How can a small helical protein grip a surface that mixes oily side chains with charged ones? Covering the first is favorable, but covering the second costs them their water, and something must make up for it. That is the problem posed by this site on the damage-inducible protein DinB from an Acidobacteriota bacterium. Nothing here is measured: structures and outcomes alike are computed predictions.

The target's sequence, possibly one domain of the protein: MNNREYFLKRWDGEQRAFSEVLRAVPNDQLSYTPHERSTKAGDLAWQIALEQRLLIDLLDKQKMVWESLPRPESIDGIVAAYDEATNTLRDKLKHFDDSKWELPAKFMFGEHVAGESTVQDFAWGFLFDLVHHRGQLTAYLRPMGAKVPSIYGPSGDSGAGS

The starting design, a 70-residue minibinder: MSEMIERVLDLFRERRPEFADQFEQFLRDNDVPMDADEEVSEDAVQMMLYWGQRNGLRDEVQEIIDEVRS

Folding the sequences together gives this model.
Amino acid sequence: MNNREYFLKRWDGEQRAFSEVLRAVPNDQLSYTPHERSTKAGDLAWQIALEQRLLIDLLDKQKMVWESLPRPESIDGIVAAYDEATNTLRDKLKHFDDSKWELPAKFMFGEHVAGESTVQDFAWGFLFDLVHHRGQLTAYLRPMGAKVPSIYGPSGDSGAGS
Amino acid sequence: MSEMIERVLDLFRERRPEFADQFEQFLRDNDVPMDADEEVSEDAVQMMLYWGQRNGLRDEVQEIIDEVRS
């Protein structure tokens, strides 16, 4: 199994947990934050969708040009954007030309180059950043009155099981 | 740092002092791009909005940018 195939396997294996965490966010809690200096739940959820979308550009163009988009007003809108990006990205990963997996790639603000690496390094780096943001959002769920889904093992909602 | 970006920082500092040092540090760490005419370039706009998005302040950053550019 080459690195692209392994990335697809590991990335795809994370998607159930992303879907469950995003869907667990109560629609009336998008402004929730545990602290005035902490990112709001809705903005964490939206960041996850935006980053998944950027991976499409990485594969298509070997460039990720940041574009700020307004956050949807509902969790359903955020989930719809995430699902669309995920389905598109899964198809592109399955058919991606392995000879391009180690090509140079850029992360950009307009024409300003903010980072340079390879397609491979950016793909893994963004998967790690996505999982990090999912972890942040997961920690918000119980304070928001939501159930915490099972991620890699039993959640806090399974505390009766030892 | 351009006069226009300093105006963005000054307004941001007035409205959100609790984030101001972090915002300024981000811009300095990324060598915020400058136009020859000392305008807030579109590159700088996207850089500032990126920081705003990651910190839950995207709309406020957009408002301040629009105010400075008006």
């Amino acid at each position: 199994m080459n690195n692209r195939e392994y990335f697809l396997k590991r990335w795809d294996g994370e998607q159930r947990a992303f879907s469950e965490v995003l869907r667990a966010v109560p629609n009336d809690q998008l402004s929730y934050t545990p602290h005035e200096r902490s990112t709001k739940a809705g903005d964490l959820a939206w960041q996850i969708a935006l980053e998944q979308r950027l991976l499409i550009d990485l594969l298509d163009k070997q460039k990720m040009v940041w574009e700020s988009l307004p956050r949807p007003e509902s969790i359903d809108g955020i989930v719809a954007a995430y699902d669309e990006a995920t389905n598109t990205l899964r198809d592109k990963l399955k058919h991606f030309d392995d000879s391009k997996w180690e090509l140079p790639a850029k992360f950009m603000f307009g024409e300003h180059v903010a980072g340079e690496s390879t397609v491979q390094d950016f793909a893994w780096g963004f998967l790690f950043d996505l999982v990090h943001h999912r972890g942040q959002l997961t920690a918000y769920l119980r304070p928001m009155g939501a159930k915490v889904p099972s991620i890699y093992g039993p959640s806090g909602d399974s505390g009766a099981g030892s | 740092m351009s006069e226009m970006i300093e105006r963005v920082l000054d307004l941001f500092r007035e409205r959100r002092p609790e984030f101001a040092d972090q915002f300024e540090q981000f811009l300095r760490d990324n060598d915020v791009p400058m136009d020859a005419d000392e305008e807030v370039s579109e590159d700088a706009v996207q850089m500032m909005l990126y920081w705003g998005q990651r910190n839950g302040l995207r709309d406020e950053v957009q408002e301040i940018i629009d105010e400075v550019r008006s």

Each round swaps binder residues in the parent, the best design so far.

Is swapping phenylalanine 19 to methionine, glutamine 53 to glutamate, arginine 54 to tyrosine and glycine 56 to arginine likely to make the binder stickier? No, likely far less sticky, and the model cannot place it reliably. The parent's Arg54 forms salt bridges with the target's Glu51 and Asp129. Removing that positive charge while adding a negative one next door is a plausible cause.

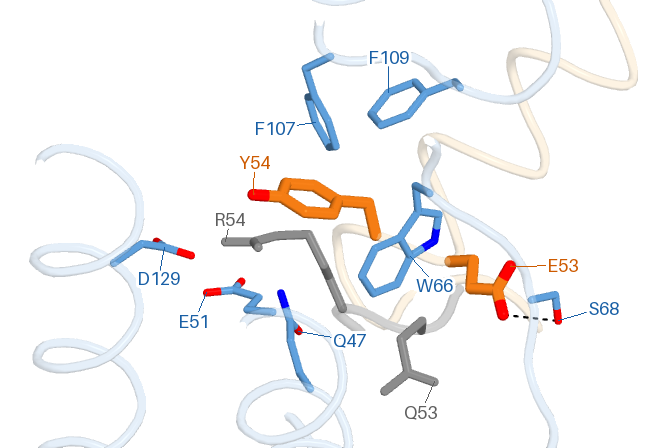
Arginine 54 to tyrosine and glutamine 53 to glutamate near the target's Gln47, Glu51 and Asp129, with old side chains gray, new ones orange and target residues blue. Here and below, any dashes link polar atoms that lie close in one sampled model; the text follows the consensus of the predictions, so the two can differ.

How does predicted affinity respond to glutamine 46 to arginine with arginine 54 to lysine? It falls. Lys54 keeps both salt bridges, while Arg46 loses the glutamine's hydrogen bond to the backbone of the target's Ser68. Either that loss or lysine's smaller charged head could be responsible.

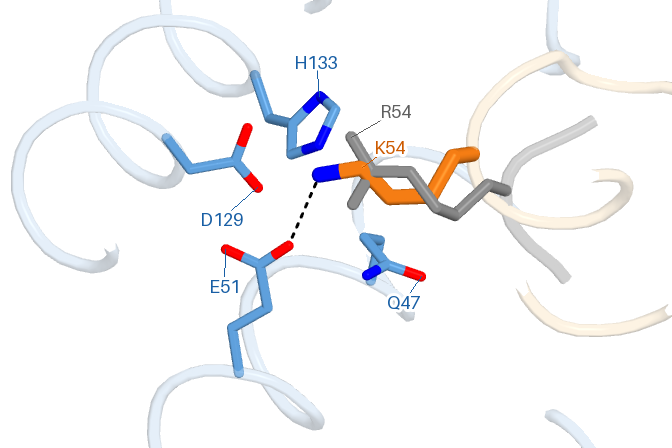
Arginine 54 to lysine beside the target's Gln47, Glu51, Asp129 and His133.

Do phenylalanine 19 to arginine, asparagine 30 to glutamine, aspartate 43 to glutamate and valine 45 to alanine reduce binding? No, they are predicted to increase it, and this becomes the parent. Arg19 adds a hydrogen bond to the backbone of the target's Arg37, and Gln30 keeps a backbone-mediated bond with the target's His112. Glu43 gives up hydrogen bonds to the target's backbone at Glu111 and His112, and position 45 has no lasting contact. No single swap can claim the gain.

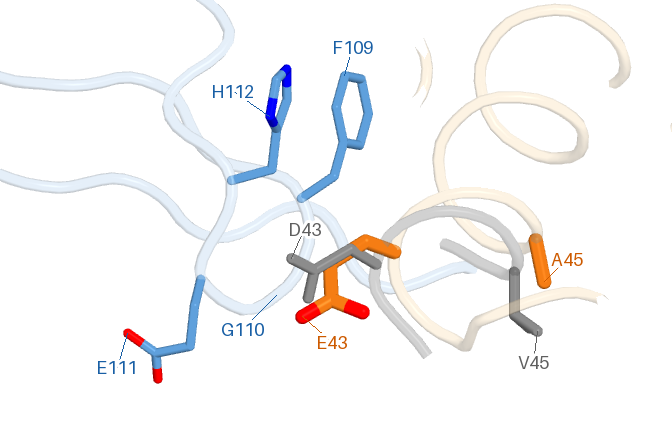
Aspartate 43 to glutamate and valine 45 to alanine, with the target's Phe109, Gly110, Glu111 and His112.

Say we engineer in glutamine 53 to valine and asparagine 55 to tyrosine: gain, loss or no real change? A predicted gain, and both carry forward. Val53 still rests against the target's Trp66 but drops a hydrogen bond to the target's Asp43, while Tyr55 only grazes the surface. The benefit may be indirect: the binder's Arg16 and Phe26 now lean on the target's Arg37 and Phe109 respectively, although Arg19 loses its new bond.

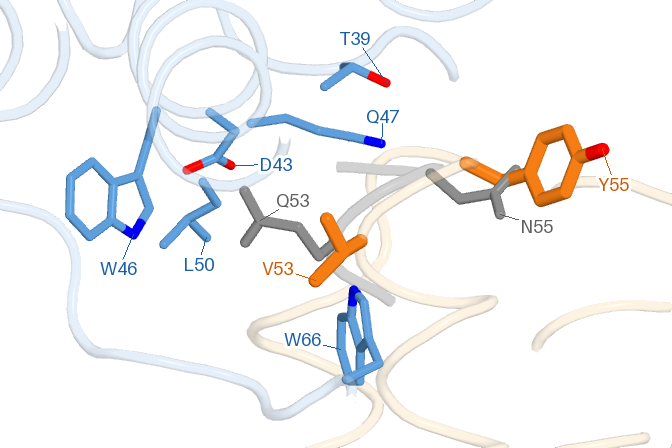
Glutamine 53 to valine and asparagine 55 to tyrosine near the target's Thr39, Asp43 and Trp66.

Would arginine 15 to leucine, arginine 16 to lysine, leucine 49 to tyrosine and glycine 56 to glutamine be worth keeping? No, predicted binding declines sharply, with no dependable docking. The parent's two arginines hydrogen-bond to the target's backbone at Glu36 and Arg37, and its Leu49 lies against the target's Trp66 and Ser68. Lost bonds or crowding by tyrosine could each contribute.

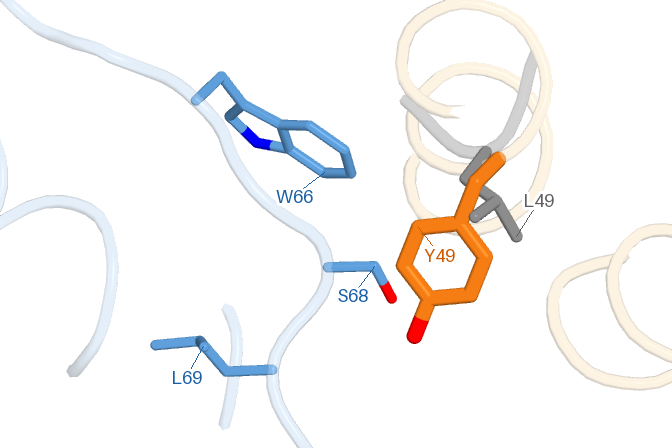
Leucine 49 to tyrosine, overlaid on the parent's pose, by the target's Trp66, Ser68 and Leu69.

Are glutamate 43 to aspartate and arginine 58 to glutamate likely to make the binder stickier? No, likely less sticky. The binder's Asp43 recovers its bonds to the target's backbone at Glu111 and His112. However, Glu58 trades a bond to the target's Leu69 backbone for one to Ser68 and brings negative charge near the target's own Asp43. That repulsion may outweigh the recovered bonds.

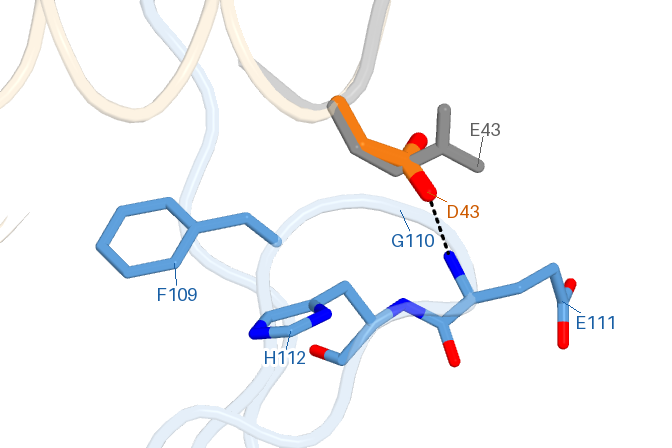
Glutamate 43 to aspartate against the target's loop and strand from Phe109 to His112.

What happens to predicted affinity with proline 17 to isoleucine and aspartate 59 to asparagine? It falls steeply, and the binder's position becomes uncertain. Neutral asparagine cannot reproduce Asp59's salt bridge to the target's Lys40. Pro17 hardly meets the target, but its rigid ring may shape the start of the binder's second helix.

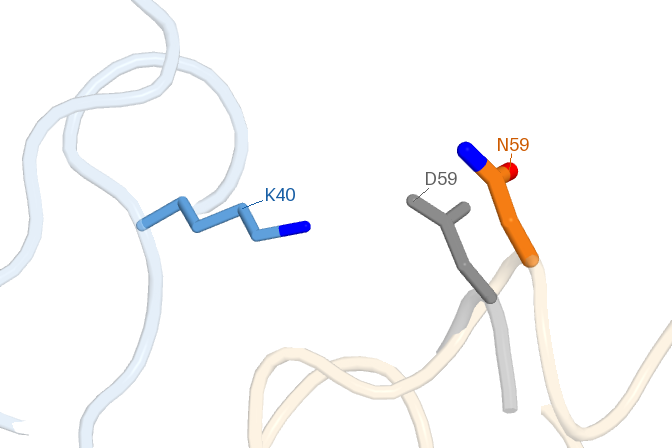
Aspartate 59 to asparagine beside the target's Lys40.

Do arginine 15 to tyrosine, tyrosine 50 to serine, tyrosine 55 to threonine and arginine 58 to glutamine reduce binding? Yes, greatly in the prediction, which yields no trustworthy arrangement. The parent's Tyr50 nestles among the target's Trp66, Phe107 and Phe109, a space serine is too small to fill. Two hydrogen-bonding arginines go as well, so the cause stays open.

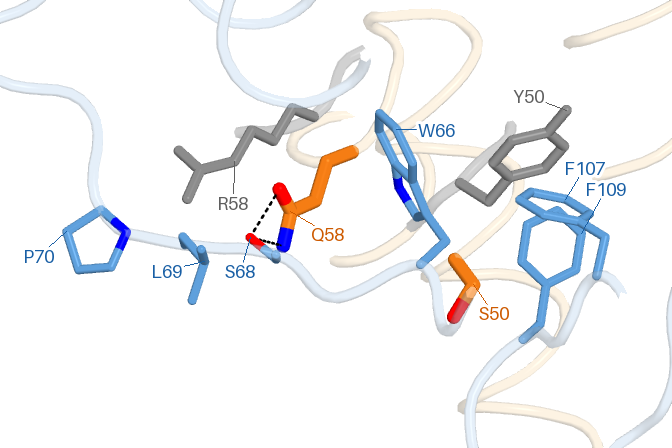
Tyrosine 50 to serine and arginine 58 to glutamine, with the target's Trp66, Leu69, Phe107 and Phe109.

Suppose we try valine 53 to alanine and aspartate 59 to leucine: gain, loss or neither? A large predicted loss, without a settled binding position. Alanine offers the target's Trp66 less surface than valine does, and leucine has no charge for the target's Lys40. Both replacements of Asp59 accompany heavy losses, suggesting that its salt bridge helps.

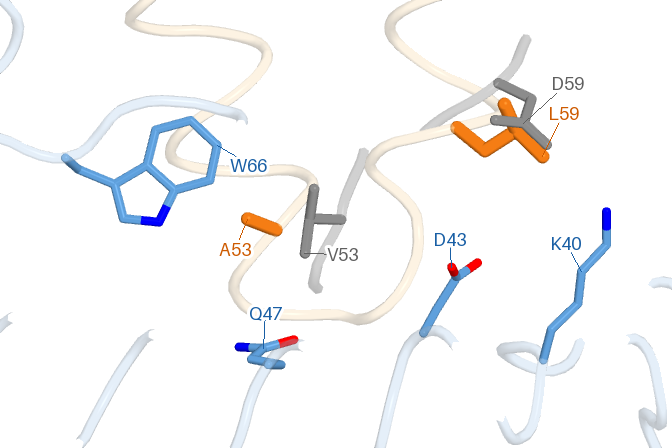
Valine 53 to alanine and aspartate 59 to leucine, overlaid on the parent's pose, near the target's Lys40 and Trp66.

If adopted, would phenylalanine 26 to lysine and arginine 58 to glutamine be worth keeping? No, modelled binding declines markedly, and the binder sits differently. Lys26 loses the ring's contact with the target's Phe109, while Gln58 leaves the target's Leu69 for Gln47 and Trp66. A charged side chain is probably a poor substitute beside that aromatic surface.

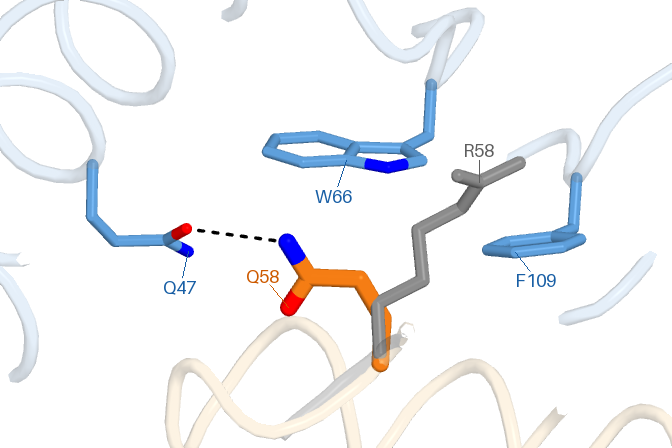
Arginine 58 to glutamine, with the parent overlaid on the new pose, among the target's Gln47, Trp66 and Phe109.

Should phenylalanine 26 to threonine with tyrosine 50 to leucine make the binder stickier? No, likely much less sticky, with no convincing fit. Both original rings touch the target's Phe109. Leucine is oily too, but these smaller side chains probably cannot replace such broad, flat faces.

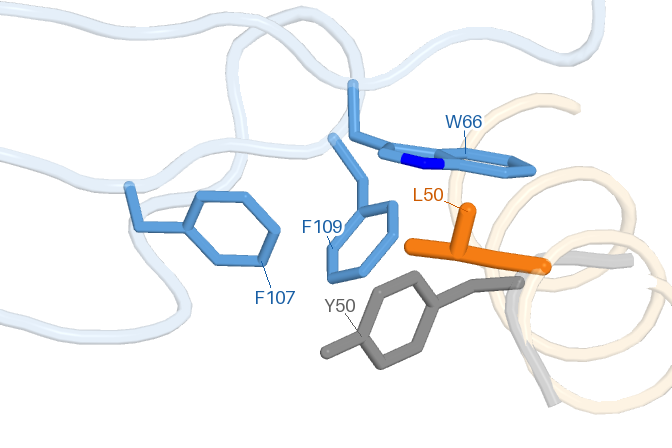
Tyrosine 50 to leucine, overlaid on the parent's pose, among the target's Trp66, Phe107 and Phe109.

Where does predicted affinity go with glutamine 30 to methionine and glutamate 43 to isoleucine? Far down. Methionine's side chain cannot match glutamine's hydrogen bonds to the target's His112 and Ala114, although a backbone-mediated bond to His112 is present. Ile43 loses touch with the target's Gly110, and the binder's Phe26 leaves the target's Phe109. This edge seems to prefer polar partners.

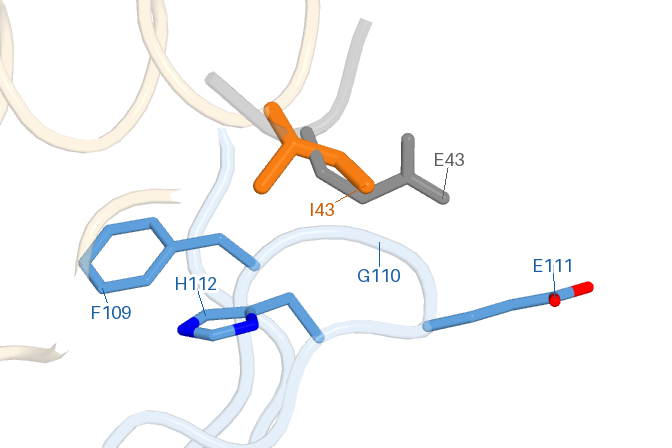
Glutamate 43 to isoleucine beside the target's Phe109, Gly110 and His112.

Do glutamine 30 to arginine and methionine 47 to glutamine reduce binding? Yes, severely by prediction, leaving the binder's placement in doubt. The parent's Met47 covers the target's Phe109 and His112, a job less suited to a polar amide. Arginine may also be too long to reproduce Gln30's bonds.

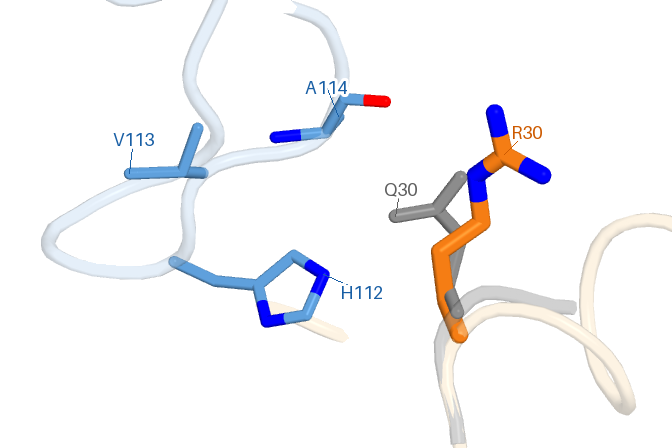
Glutamine 30 to arginine, overlaid on the parent's pose, by the target's His112, Val113 and Ala114.

Say we introduce glutamine 22 to aspartate and valine 53 to glutamine: gain, loss or no real change? A predicted gain, giving a new parent. The restored Gln53 keeps contact with the target's Trp66, reaches Leu50 and hydrogen-bonds to Gln47 there, suiting a spot that is partly oily and partly polar. Position 22 stays clear of the target, though it could act indirectly. The earlier gain with valine may therefore owe more to Tyr55.

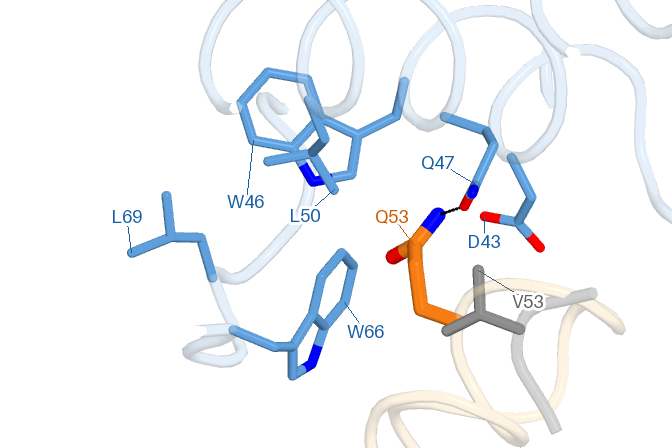
Valine 53 to glutamine among the target's Gln47, Leu50 and Trp66.

Would tyrosine 50 to phenylalanine and arginine 54 to histidine be worth keeping? No, expected binding declines steeply. Phe50 retains the same aromatic neighbors, whereas His54, shorter and mostly uncharged, loses the salt bridges to the target's Glu51 and Asp129. That makes histidine the likelier cause.

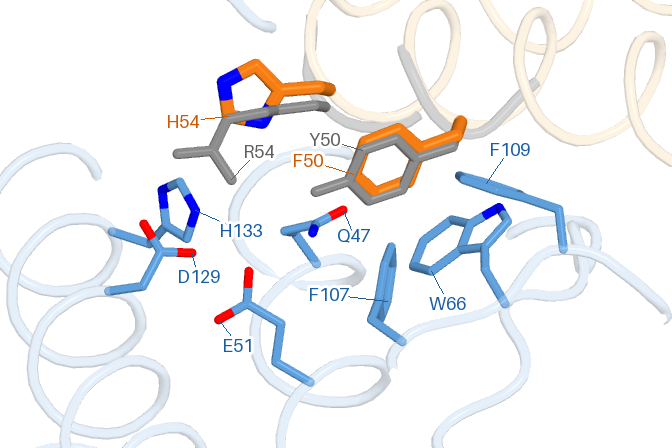
Tyrosine 50 to phenylalanine and arginine 54 to histidine, with the target's Glu51, Trp66, Phe109 and Asp129.

Are glutamate 18 to glutamine, methionine 47 to tryptophan, tyrosine 50 to phenylalanine and glycine 56 to asparagine likely to make the binder stickier? No, likely far less sticky, and no reliable complex emerges. Tryptophan may be too bulky where Met47 meets the target's Phe109 and His112. The parent's Glu18 and Gly56 only brush the target, but glycine may let the binder's loop turn.

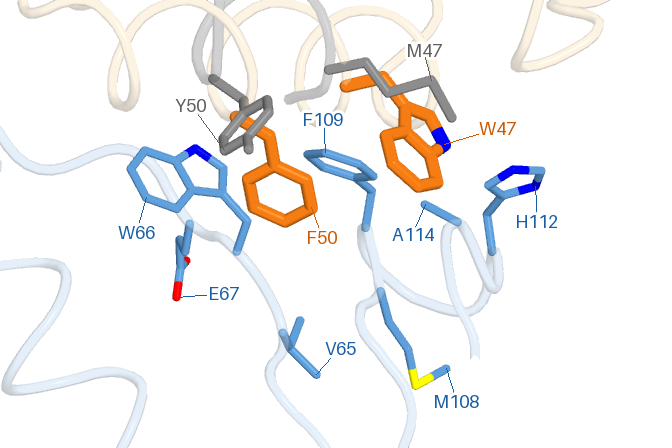
Tyrosine 50 to phenylalanine and methionine 47 to tryptophan, overlaid on the parent's pose, near the target's Trp66, Phe109 and His112.

How is predicted affinity affected by arginine 16 to histidine and proline 33 to glutamate? It falls. Arg16 hydrogen-bonds along the target's backbone at Glu36, Arg37 and Ser38, whereas histidine holds only Arg37, probably for lack of reach and donors. Position 33 makes no persistent contact either way, and the binder's Arg58 slips off the target's Pro70.

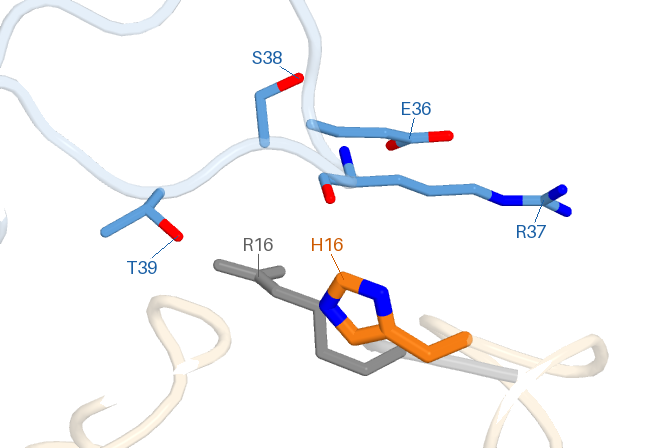
Arginine 16 to histidine along the target's Glu36, Arg37, Ser38 and Thr39.

The best design comes from round 14, with a confidently modelled interface and predicted binding far better than the start's. It carries Arg19, Asp22, Gln30, Glu43, Ala45 and Tyr55, with Gln53 restored.

Its sequence: MSEMIERVLDLFRERRPERADDFEQFLRDQDVPMDADEEVSEEAAQMMLYWGQRYGLRDEVQEIIDEVRS

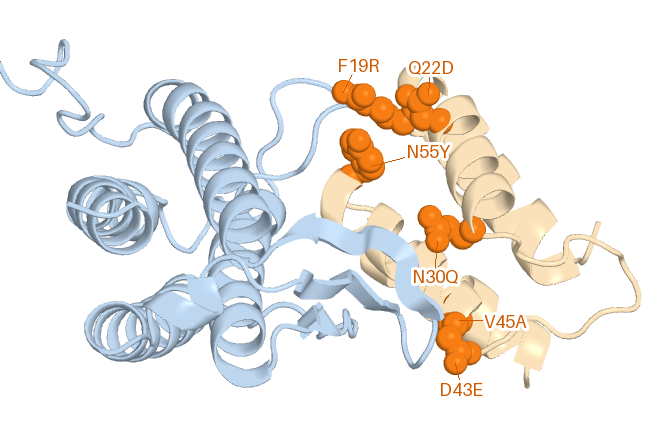
The final complex, with the target pale blue, the binder pale orange and side chains that differ from the start as orange spheres.

What, then, does this target want? Since the swaps come in groups, each preference is an inference. The predictions favor covering the target's Trp66, Phe107 and Phe109 with the binder's aromatic Tyr50, supported at Phe109 by Phe26 and flexible Met47. They favor a long, positive Arg54 for the target's Glu51 and Asp129, and a binder Gln53 that both touches oily surface and hydrogen-bonds.

Around that core, they favor polar binder residues: Arg16 along the target's Glu36 to Ser38, Gln30 and Glu43 by its His112, Gln46 and Arg58 at its Ser68, and probably Asp59 near its Lys40. They disfavor losing the rings at binder positions 26 and 50, neutralizing 54, making 58 acidic, putting oily residues at 30 and 43, and making 47 polar or bulky.